User: What surface does this minibinder cover? The target is a PTS EIIA type-2 domain-containing protein from unclassified Spartobacteria.

Target: MISIRQILQPGHINLSLSSTEIPSAVNEILASLSGDTRILQWDGLKKSVLERNASAIDADGCAIVIAHGRTDAVGSLVMAVGRSTEGFPSDTTKENVRFVFVAGIPSALNSEYLRVVGTIARLCSNKDLVQKLLSTPRQDTFIDILCSGESVLS

Starting binder: MLSEEEKKEAKEFLETEEGKKLYKEFKEKVGEPDIDDELVYGIIYLGLANGEKITAKELWKIYMLAR

Computed backbone of the complex, before any changes:
Amino acid sequence: MISIRQILQPGHINLSLSSTEIPSAVNEILASLSGDTRILQWDGLKKSVLERNASAIDADGCAIVIAHGRTDAVGSLVMAVGRSTEGFPSDTTKENVRFVFVAGIPSALNSEYLRVVGTIARLCSNKDLVQKLLSTPRQDTFIDILCSGESVLS
Amino acid sequence: MLSEEEKKEAKEFLETEEGKKLYKEFKEKVGEPDIDDELVYGIIYLGLANGEKITAKELWKIYMLAR
């Protein structure tokens, strides 16, 4: 079973996204993955992620986005995340976007990706955890907070 | 990918009165006619395997983020 701690490292965390639109944020975050050895075909991952419409939903006090590509251009789950310091508006949410996740998902690990998405969705329903994610100055603490929402049953 | 047995468990839950109510509320939240039922089965099975009750709001959030 794959956990968030196994797929994220501090280099995958951008705590101060420059972008003010979802497509540019996705591209900015993709750059943090460019050297990851789990990526077998960089152009394949980028194409797969960028071909899809990113998903955005409201969370407690902010909106979050996940952009993903289901592709065997990655040998394992890869993920990166960015936080927007000021937030930016989205056409499909009431709140400003504050978190953007980008993931590459090999075909064999789709069920594990659903576990990760479930954890993210649960965190977003917990206002205290959202506030901790918004305020932490450290990438490793950001990862610890994300991991604190994982189901103990899995 | 879910096995056929895992998928069957999710389908059986969705045929219960609780599951029918959950799915109806979920569809209303999505607001689109084309539902990726395989994704729904995966999310339902995830909740069942963890012994967790999933709400229509949670199903919708995971569906919308993962589709």
């Amino acid at each position: 079973m794959i956990s968030i701690r196994q797929i994220l490292q501090p280099g995958h965390i951008n705590l101060s996204l420059s972008s003010t639109e979802i497509p540019s944020a996705v591209n900015e975050i993709l750059a943090s993955l460019s050297g990851d050895t789990r990526i077998l075909q960089w152009d394949g991952l980028k194409k797969s992620v960028l071909e899809r419409n990113a998903s955005a939903i409201d969370a407690d006090g902010c909106a979050i986005v996940i952009a993903h590509g289901r592709t065997d251009a990655v040998g394992s789950l890869v993920m990166a995340v960015g936080r927007s310091t000021e937030g930016f508006p989205s056409d499909t949410t009431k709140e400003n976007v504050r978190f953007v996740f980008v993931a590459g998902i090999p075909s064999a690990l789709n069920s594990e990706y659903l576990r990760v998405v479930g954890t993210i969705a649960r965190l977003c329903s917990n206002k205290d955890l959202v506030q901790k994610l918004l305020s932490t100055p450290r990438q490793d603490t950001f990862i610890d907070i994300l991991c604190s929402g994982e189901s103990v049953l899995s | 990918m879910l096995s056929e047995e895992e998928k069957k468990e999710a389908k059986e839950f969705l045929e219960t009165e609780e599951g029918k109510k959950l799915y109806k509320e979920f569809k209303e939240k999505v607001g689109e006619p084309d539902i990726d039922d395989e994704l729904v089965y995966g999310i339902i099975y995830l909740g069942l395997a963890n012994g967790e009750k999933i709400t229509a709001k949670e199903l919708w959030k995971i569906y919308m983020l993962a589709r």

Expert: It covers a target helix bearing L114, V117 and R122, neighboring strand residues I64, I66, H68 and R70, and loop residues R52 and I57. Hydrophobic side chains lie alongside basic ones here. All structures and changes in binding come from computation, not experiment.

User: How does a binder mutant with L46->Y and I62->M fare?

Expert: L46 rests against target L114 and R115, and I62 against target V117 and G118. The mutant ranks worse than the start. M62 keeps the same partners, while Y46 leaves target L114, reaches G118 and L153, and hydrogen-bonds to R122. The ring may be too bulky for leucine's spot, though neither edit is isolated.

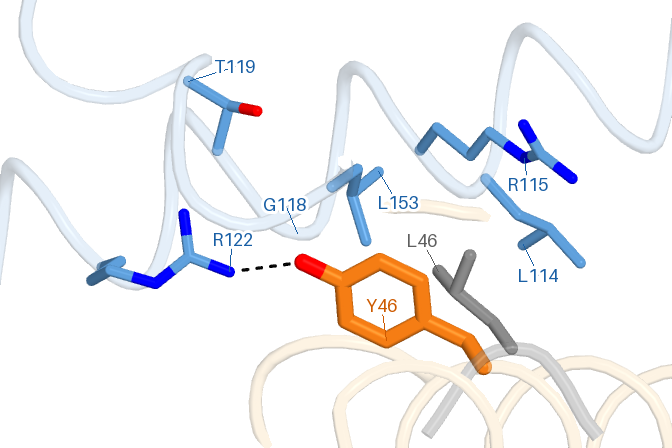
L46->Y near target L114 and R122, with the old side chain gray, the new orange and target residues blue. Dashes in these pictures mark polar contacts in a single prediction; the description keeps to bonds found in a majority of the models.

User: What about L2->F with W60->H?

Expert: L2 grazes target S111, and W60 lies on target I57. The pair ranks about level with the start, which remains the running best. F2 meets target S111 and L114, but H60 has no lasting partner and binder I62 loses target V117. Gains and losses may cancel.

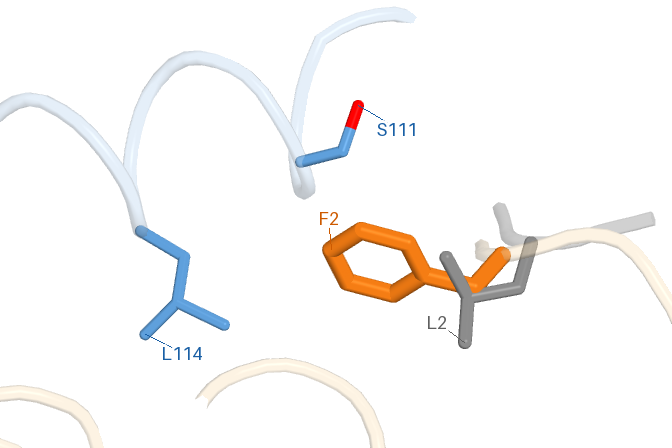
L2->F beside target S111 and L114.

User: And L2->V, I43->Q and K61->V?

Expert: L2 and I43 brush target S111 and L114, respectively; K61 contacts target I57 and hydrogen-bonds to S125. These edits are expected to hurt. Q43 bonds to target L114's backbone, V61 meets target I57 and A59, and binder K57 pairs with target D60. Losses elsewhere may outweigh this: binder I62 leaves target V117, and binder M64 releases target S55.

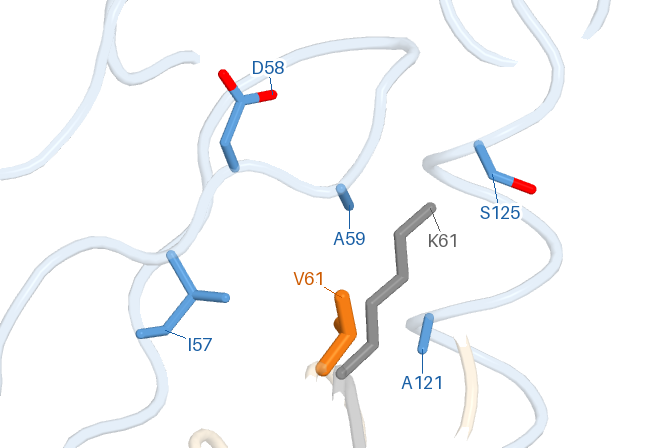
K61->V with target I57, A59 and S125.

User: What happens with L46->M, M64->F and R67->V?

Expert: L46 touches target L114 and R115. Backbone hydrogen bonds link M64 to target S55, and R67 to target R52 and H68. This mutant is inferior by the score. F64 lies against target S55 and I57, but M46 loses target L114, V67 loses target H68, and packing on target V117 thins, plausibly loosening the interface.

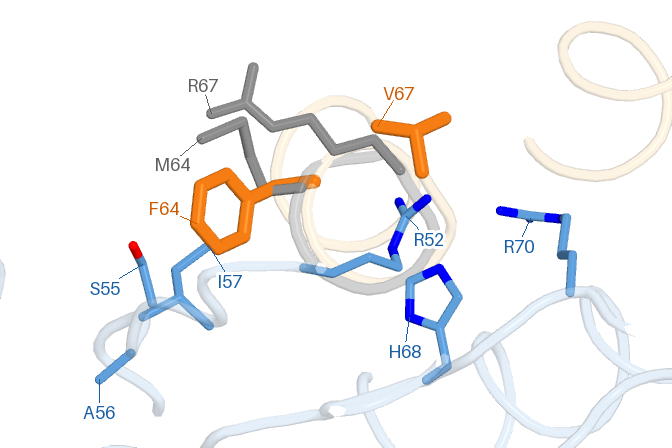
R67->V and M64->F with target R52, S55, I57 and H68.

User: How about K61->E and A66->Q?

Expert: K61 engages target I57 and S125; A66 touches target V117 and makes backbone hydrogen bonds with H68 and R70. The change is computed to be unfavorable. Q66 adds target Y113 and L114, but binder L39 loses target L114 and binder R67 loses target H68, suggesting crowding. E61 also gives up target S125.

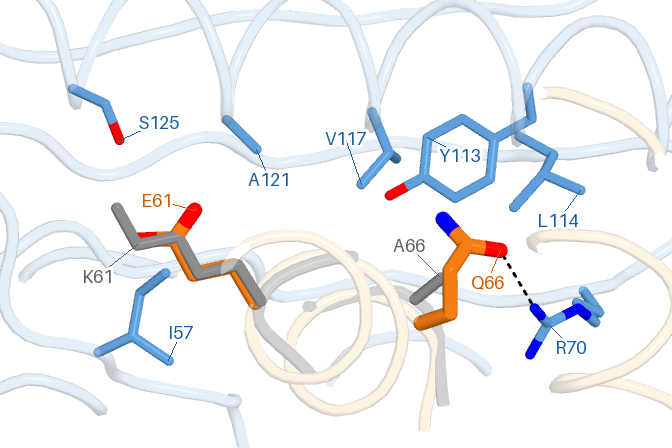
A66->Q and K61->E with target I57, R70, Y113 and S125.

User: What do E52->V and L65->Y do?

Expert: E52 forms a salt bridge with target R122, and L65 nestles among target I57, I64, I66 and V117. The ranking is essentially unchanged. V52 trades the bridge for target L153. Y65 keeps leucine's partners and adds hydrogen bonds, so this pocket seems to tolerate an aromatic ring.

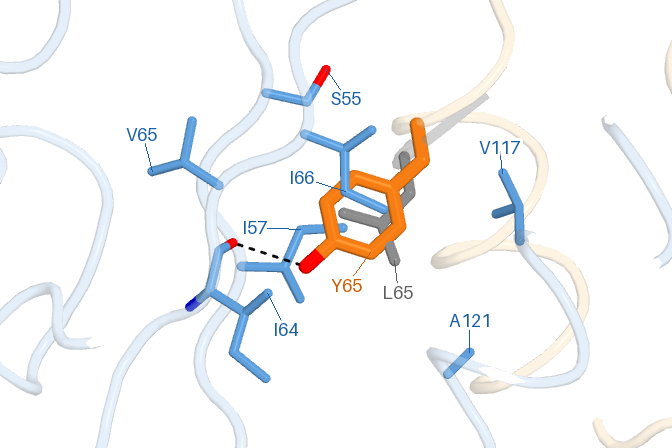
L65->Y among target I57, I64, I66 and V117.

User: And N50->L with L65->D?

Expert: N50 leans on target L153, while L65 fills that hydrophobic pocket. The mutant ranks worse. The binder docks differently, with D65 bridging to target R122 and L50 against target I66 and H68. The cost of burying a charge may drive this rearrangement.

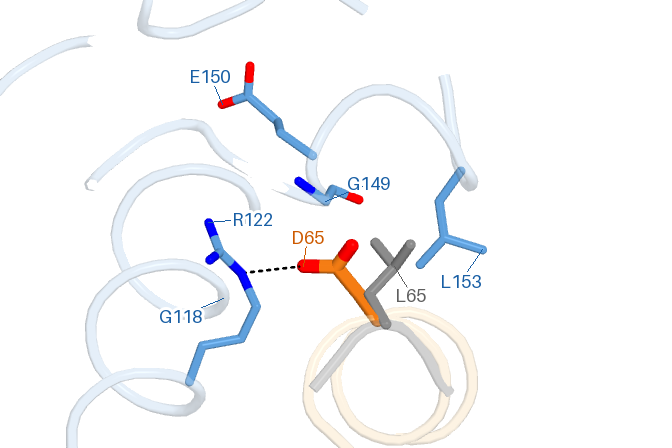
L65->D near target R122, with the old binder laid onto the new pose.

User: What of G47->E and K61->L?

Expert: G47 has no regular partner; K61 contacts target I57 and S125. This pair ranks better, and both edits enter the running best. E47 forms a salt bridge with target R122, L61 spreads across target I57, A59 and A121, and binder K57 pairs with target D60. Complementary charges and broader hydrophobic contact probably outweigh the lost bonds to target S55 and S125.

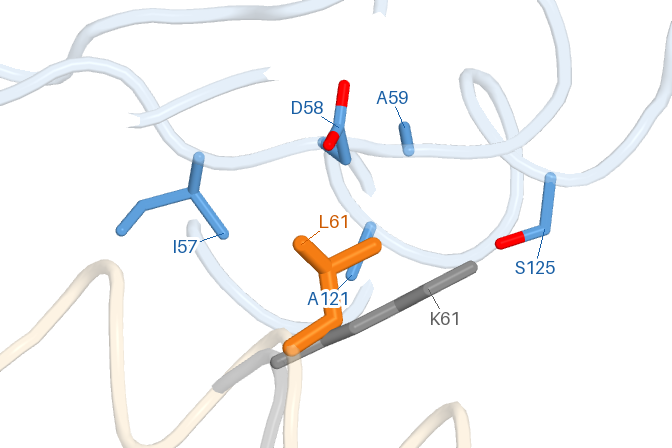
K61->L with target I57, A59 and A121.

User: From there, how do L39->N, E47->W and N50->K fare?

Expert: L39 sits on target L114, E47 pairs with target R122, and N50 skims target S151 and L153. The set is expected to reduce affinity. N39 keeps its partner and bonds to target N110, while K50 makes only glancing contacts. W47 lies on target G118 and R122 without a salt bridge, a likely cost.

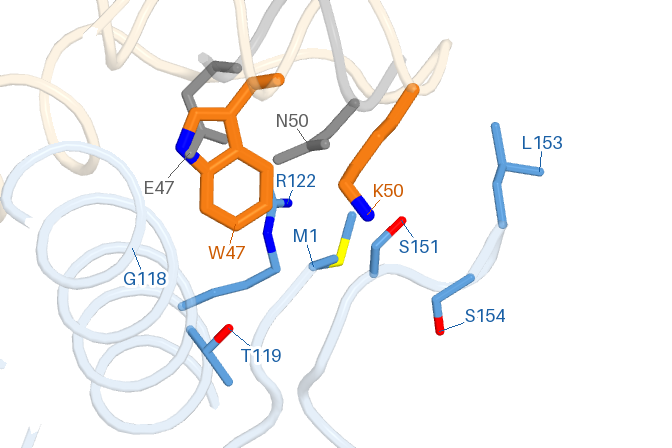
N50->K and E47->W with target G118, R122 and L153.

User: What about L46->V and E52->R?

Expert: In the running best, L46 touches target S111 and L114, while E52 only brushes target R122 and S151. The mutant is far superior by the score, so both edits carry forward. V46 adds target R115, and binder I43 settles onto target L114; the smaller side chain may let the helix seat closer. Binder R52 lies near the like-charged target R122, which doesn't explain a gain. Neither edit can take sole credit.

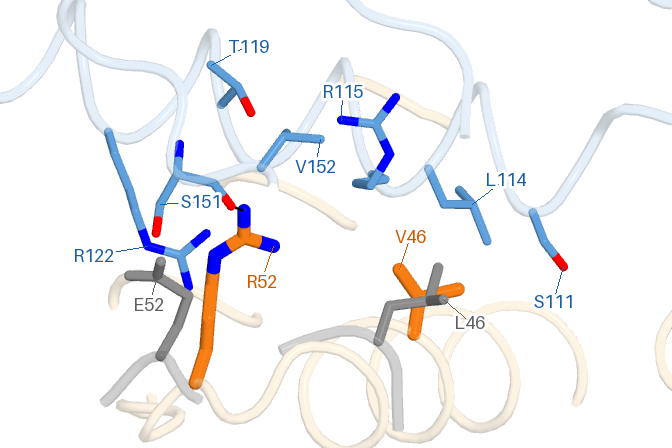
L46->V and E52->R with target L114, R115 and R122.

User: And D34->N, W60->Y and A66->S?

Expert: D34 has no stable target contact, W60 covers target I57, and A66 has backbone bonds with target H68 and R70. The mutant ranks far worse. Its placement is too uncertain to read contacts from, leaving the cause unresolved.

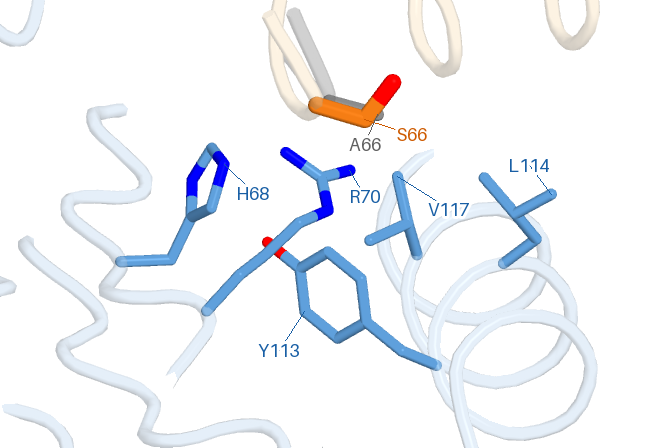
A66->S with target H68, R70 and V117.

User: How does L39->V with R67->I compare?

Expert: L39 contacts target L114; R67 has backbone bonds with target R52 and H68. The edits are expected to hurt greatly. V39 scarcely reaches target L114, binder I43 slips off it, and I67 loses the bond to target H68. Weakening both sites could account for the drop.

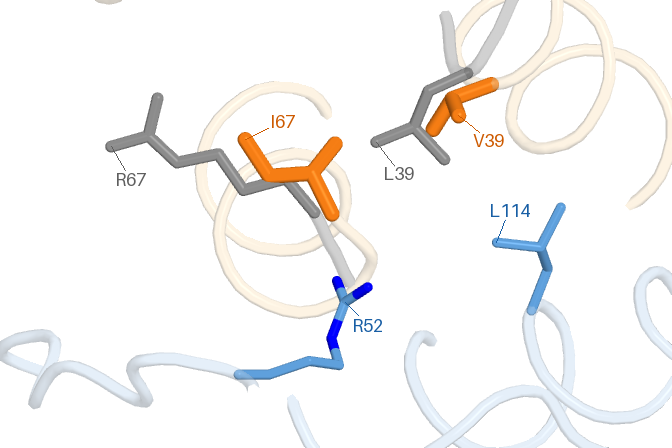
R67->I and L39->V with target R52 and L114.

User: What comes of I43->V and A66->G?

Expert: I43 rests on target L114, and A66 bonds to target H68 and R70. This is computed to be highly unfavorable. No reliable docking emerges. Glycine might destabilize the helix end, or valine might fall short of target L114, but both ideas are conjecture.

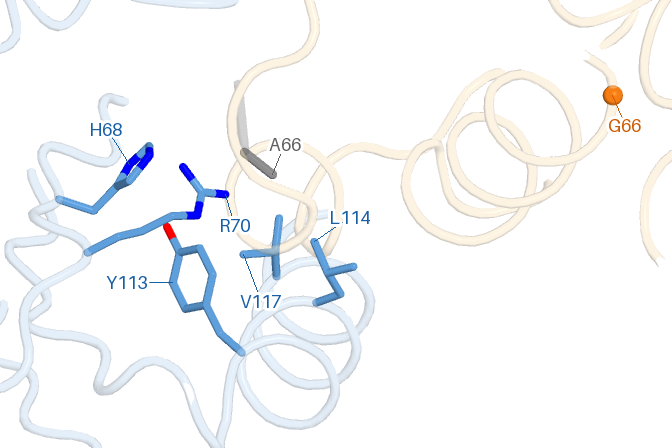
A66->G near target H68 and R70, with the mutant laid onto the earlier design's pose.

User: How about E47->Q and L65->D?

Expert: E47 bridges to target R122; L65 occupies the pocket, here also touching target A121. The mutant is far inferior by the score. The complex cannot be modelled with confidence, though removing a charge pair and putting an acid among hydrophobic residues could both be costly.

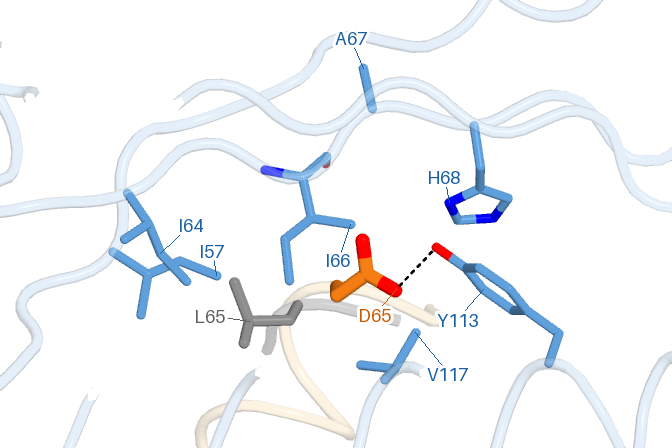
L65->D with target I57, I64, I66 and V117.

User: And K21->E, N50->E and E58->I?

Expert: K21 lacks a persistent target contact, N50 grazes target M1 and R115, and E58 pairs with target R122. The trio is expected to enhance affinity and joins the running best. E21 stays unengaged, E50 lies against target R115, and I58 against target R122. Binder R52 now presses on target R122 and hydrogen-bonds to T119 and the R115 backbone. A closer fit along this helix may repay the lost salt bridge.

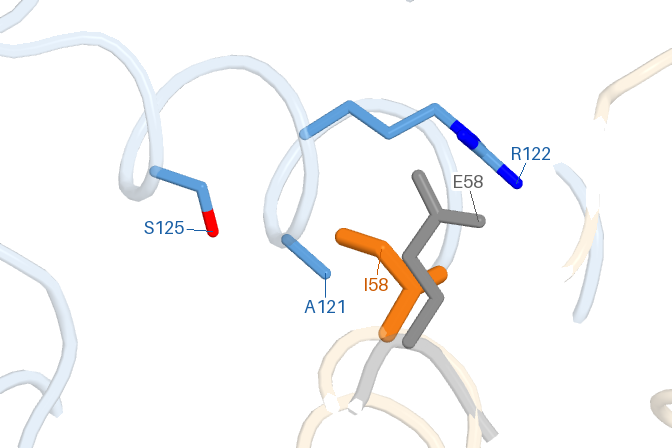
E58->I with target A121, R122 and S125.

User: What do L65->E and R67->N give?

Expert: L65 contacts target I57, I64, I66 and V117; R67 bonds to target R52 and H68. The mutant ranks far worse. E65 bonds to target I66's backbone but loses target I64 and V117, and N67 loses target H68. The new bond probably cannot pay for burying a carboxylate.

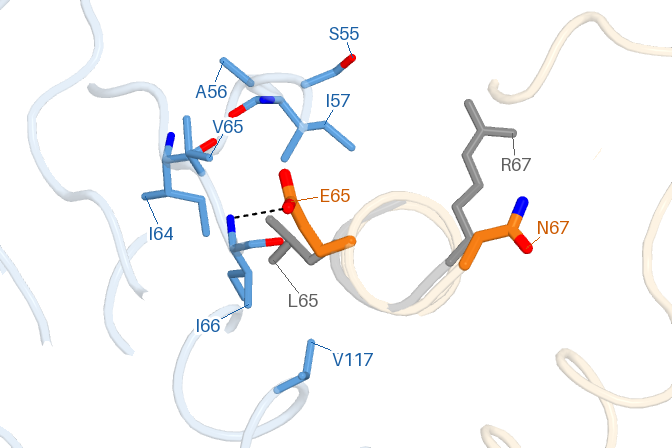
L65->E and R67->N with target I57, I64, I66 and V117.

User: Which design is best overall?

Expert: The one carrying K21->E, L46->V, G47->E, N50->E, E52->R, E58->I and K61->L. It ranks far better than the start, and its interface is confidently predicted.

Final binder: MLSEEEKKEAKEFLETEEGKELYKEFKEKVGEPDIDDELVYGIIYVELAEGRKITAKILWLIYMLAR

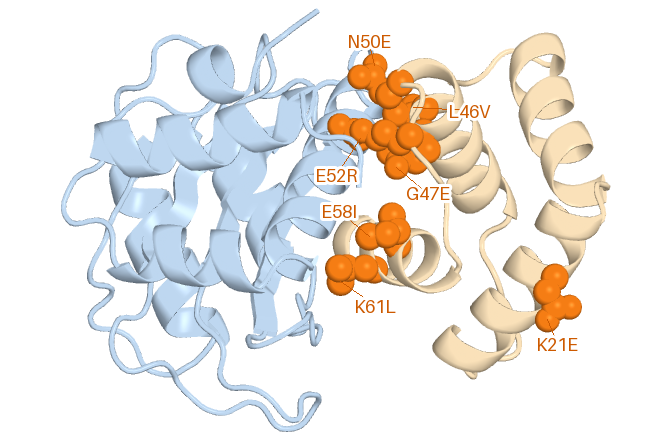
The final complex, target pale blue and binder pale orange, with side chains that differ from the start as orange spheres.

User: So what does this target want from a binder?

Expert: The predictions favor hydrophobic cover at two sites: binder L39, I43 and a compact V46 around target L114, and binder W60, L61, I62, M64 and L65 across the patch spanning target I57 and V117. Around target R115 and R122, they favor a mixture: acidic binder E47 and E50, nonpolar I58 and hydrogen-bonding R52. Binder K57 complements target D60, while binder A66 and R67 maintain backbone bonds with target R52, H68 and R70.

Because edits come in groups, single-position lessons are inferences. With that caution, the predictions argue against acids at binder position 65, long or bulky side chains at 46, losing the acid at 47, and replacing binder L39, A66 or R67.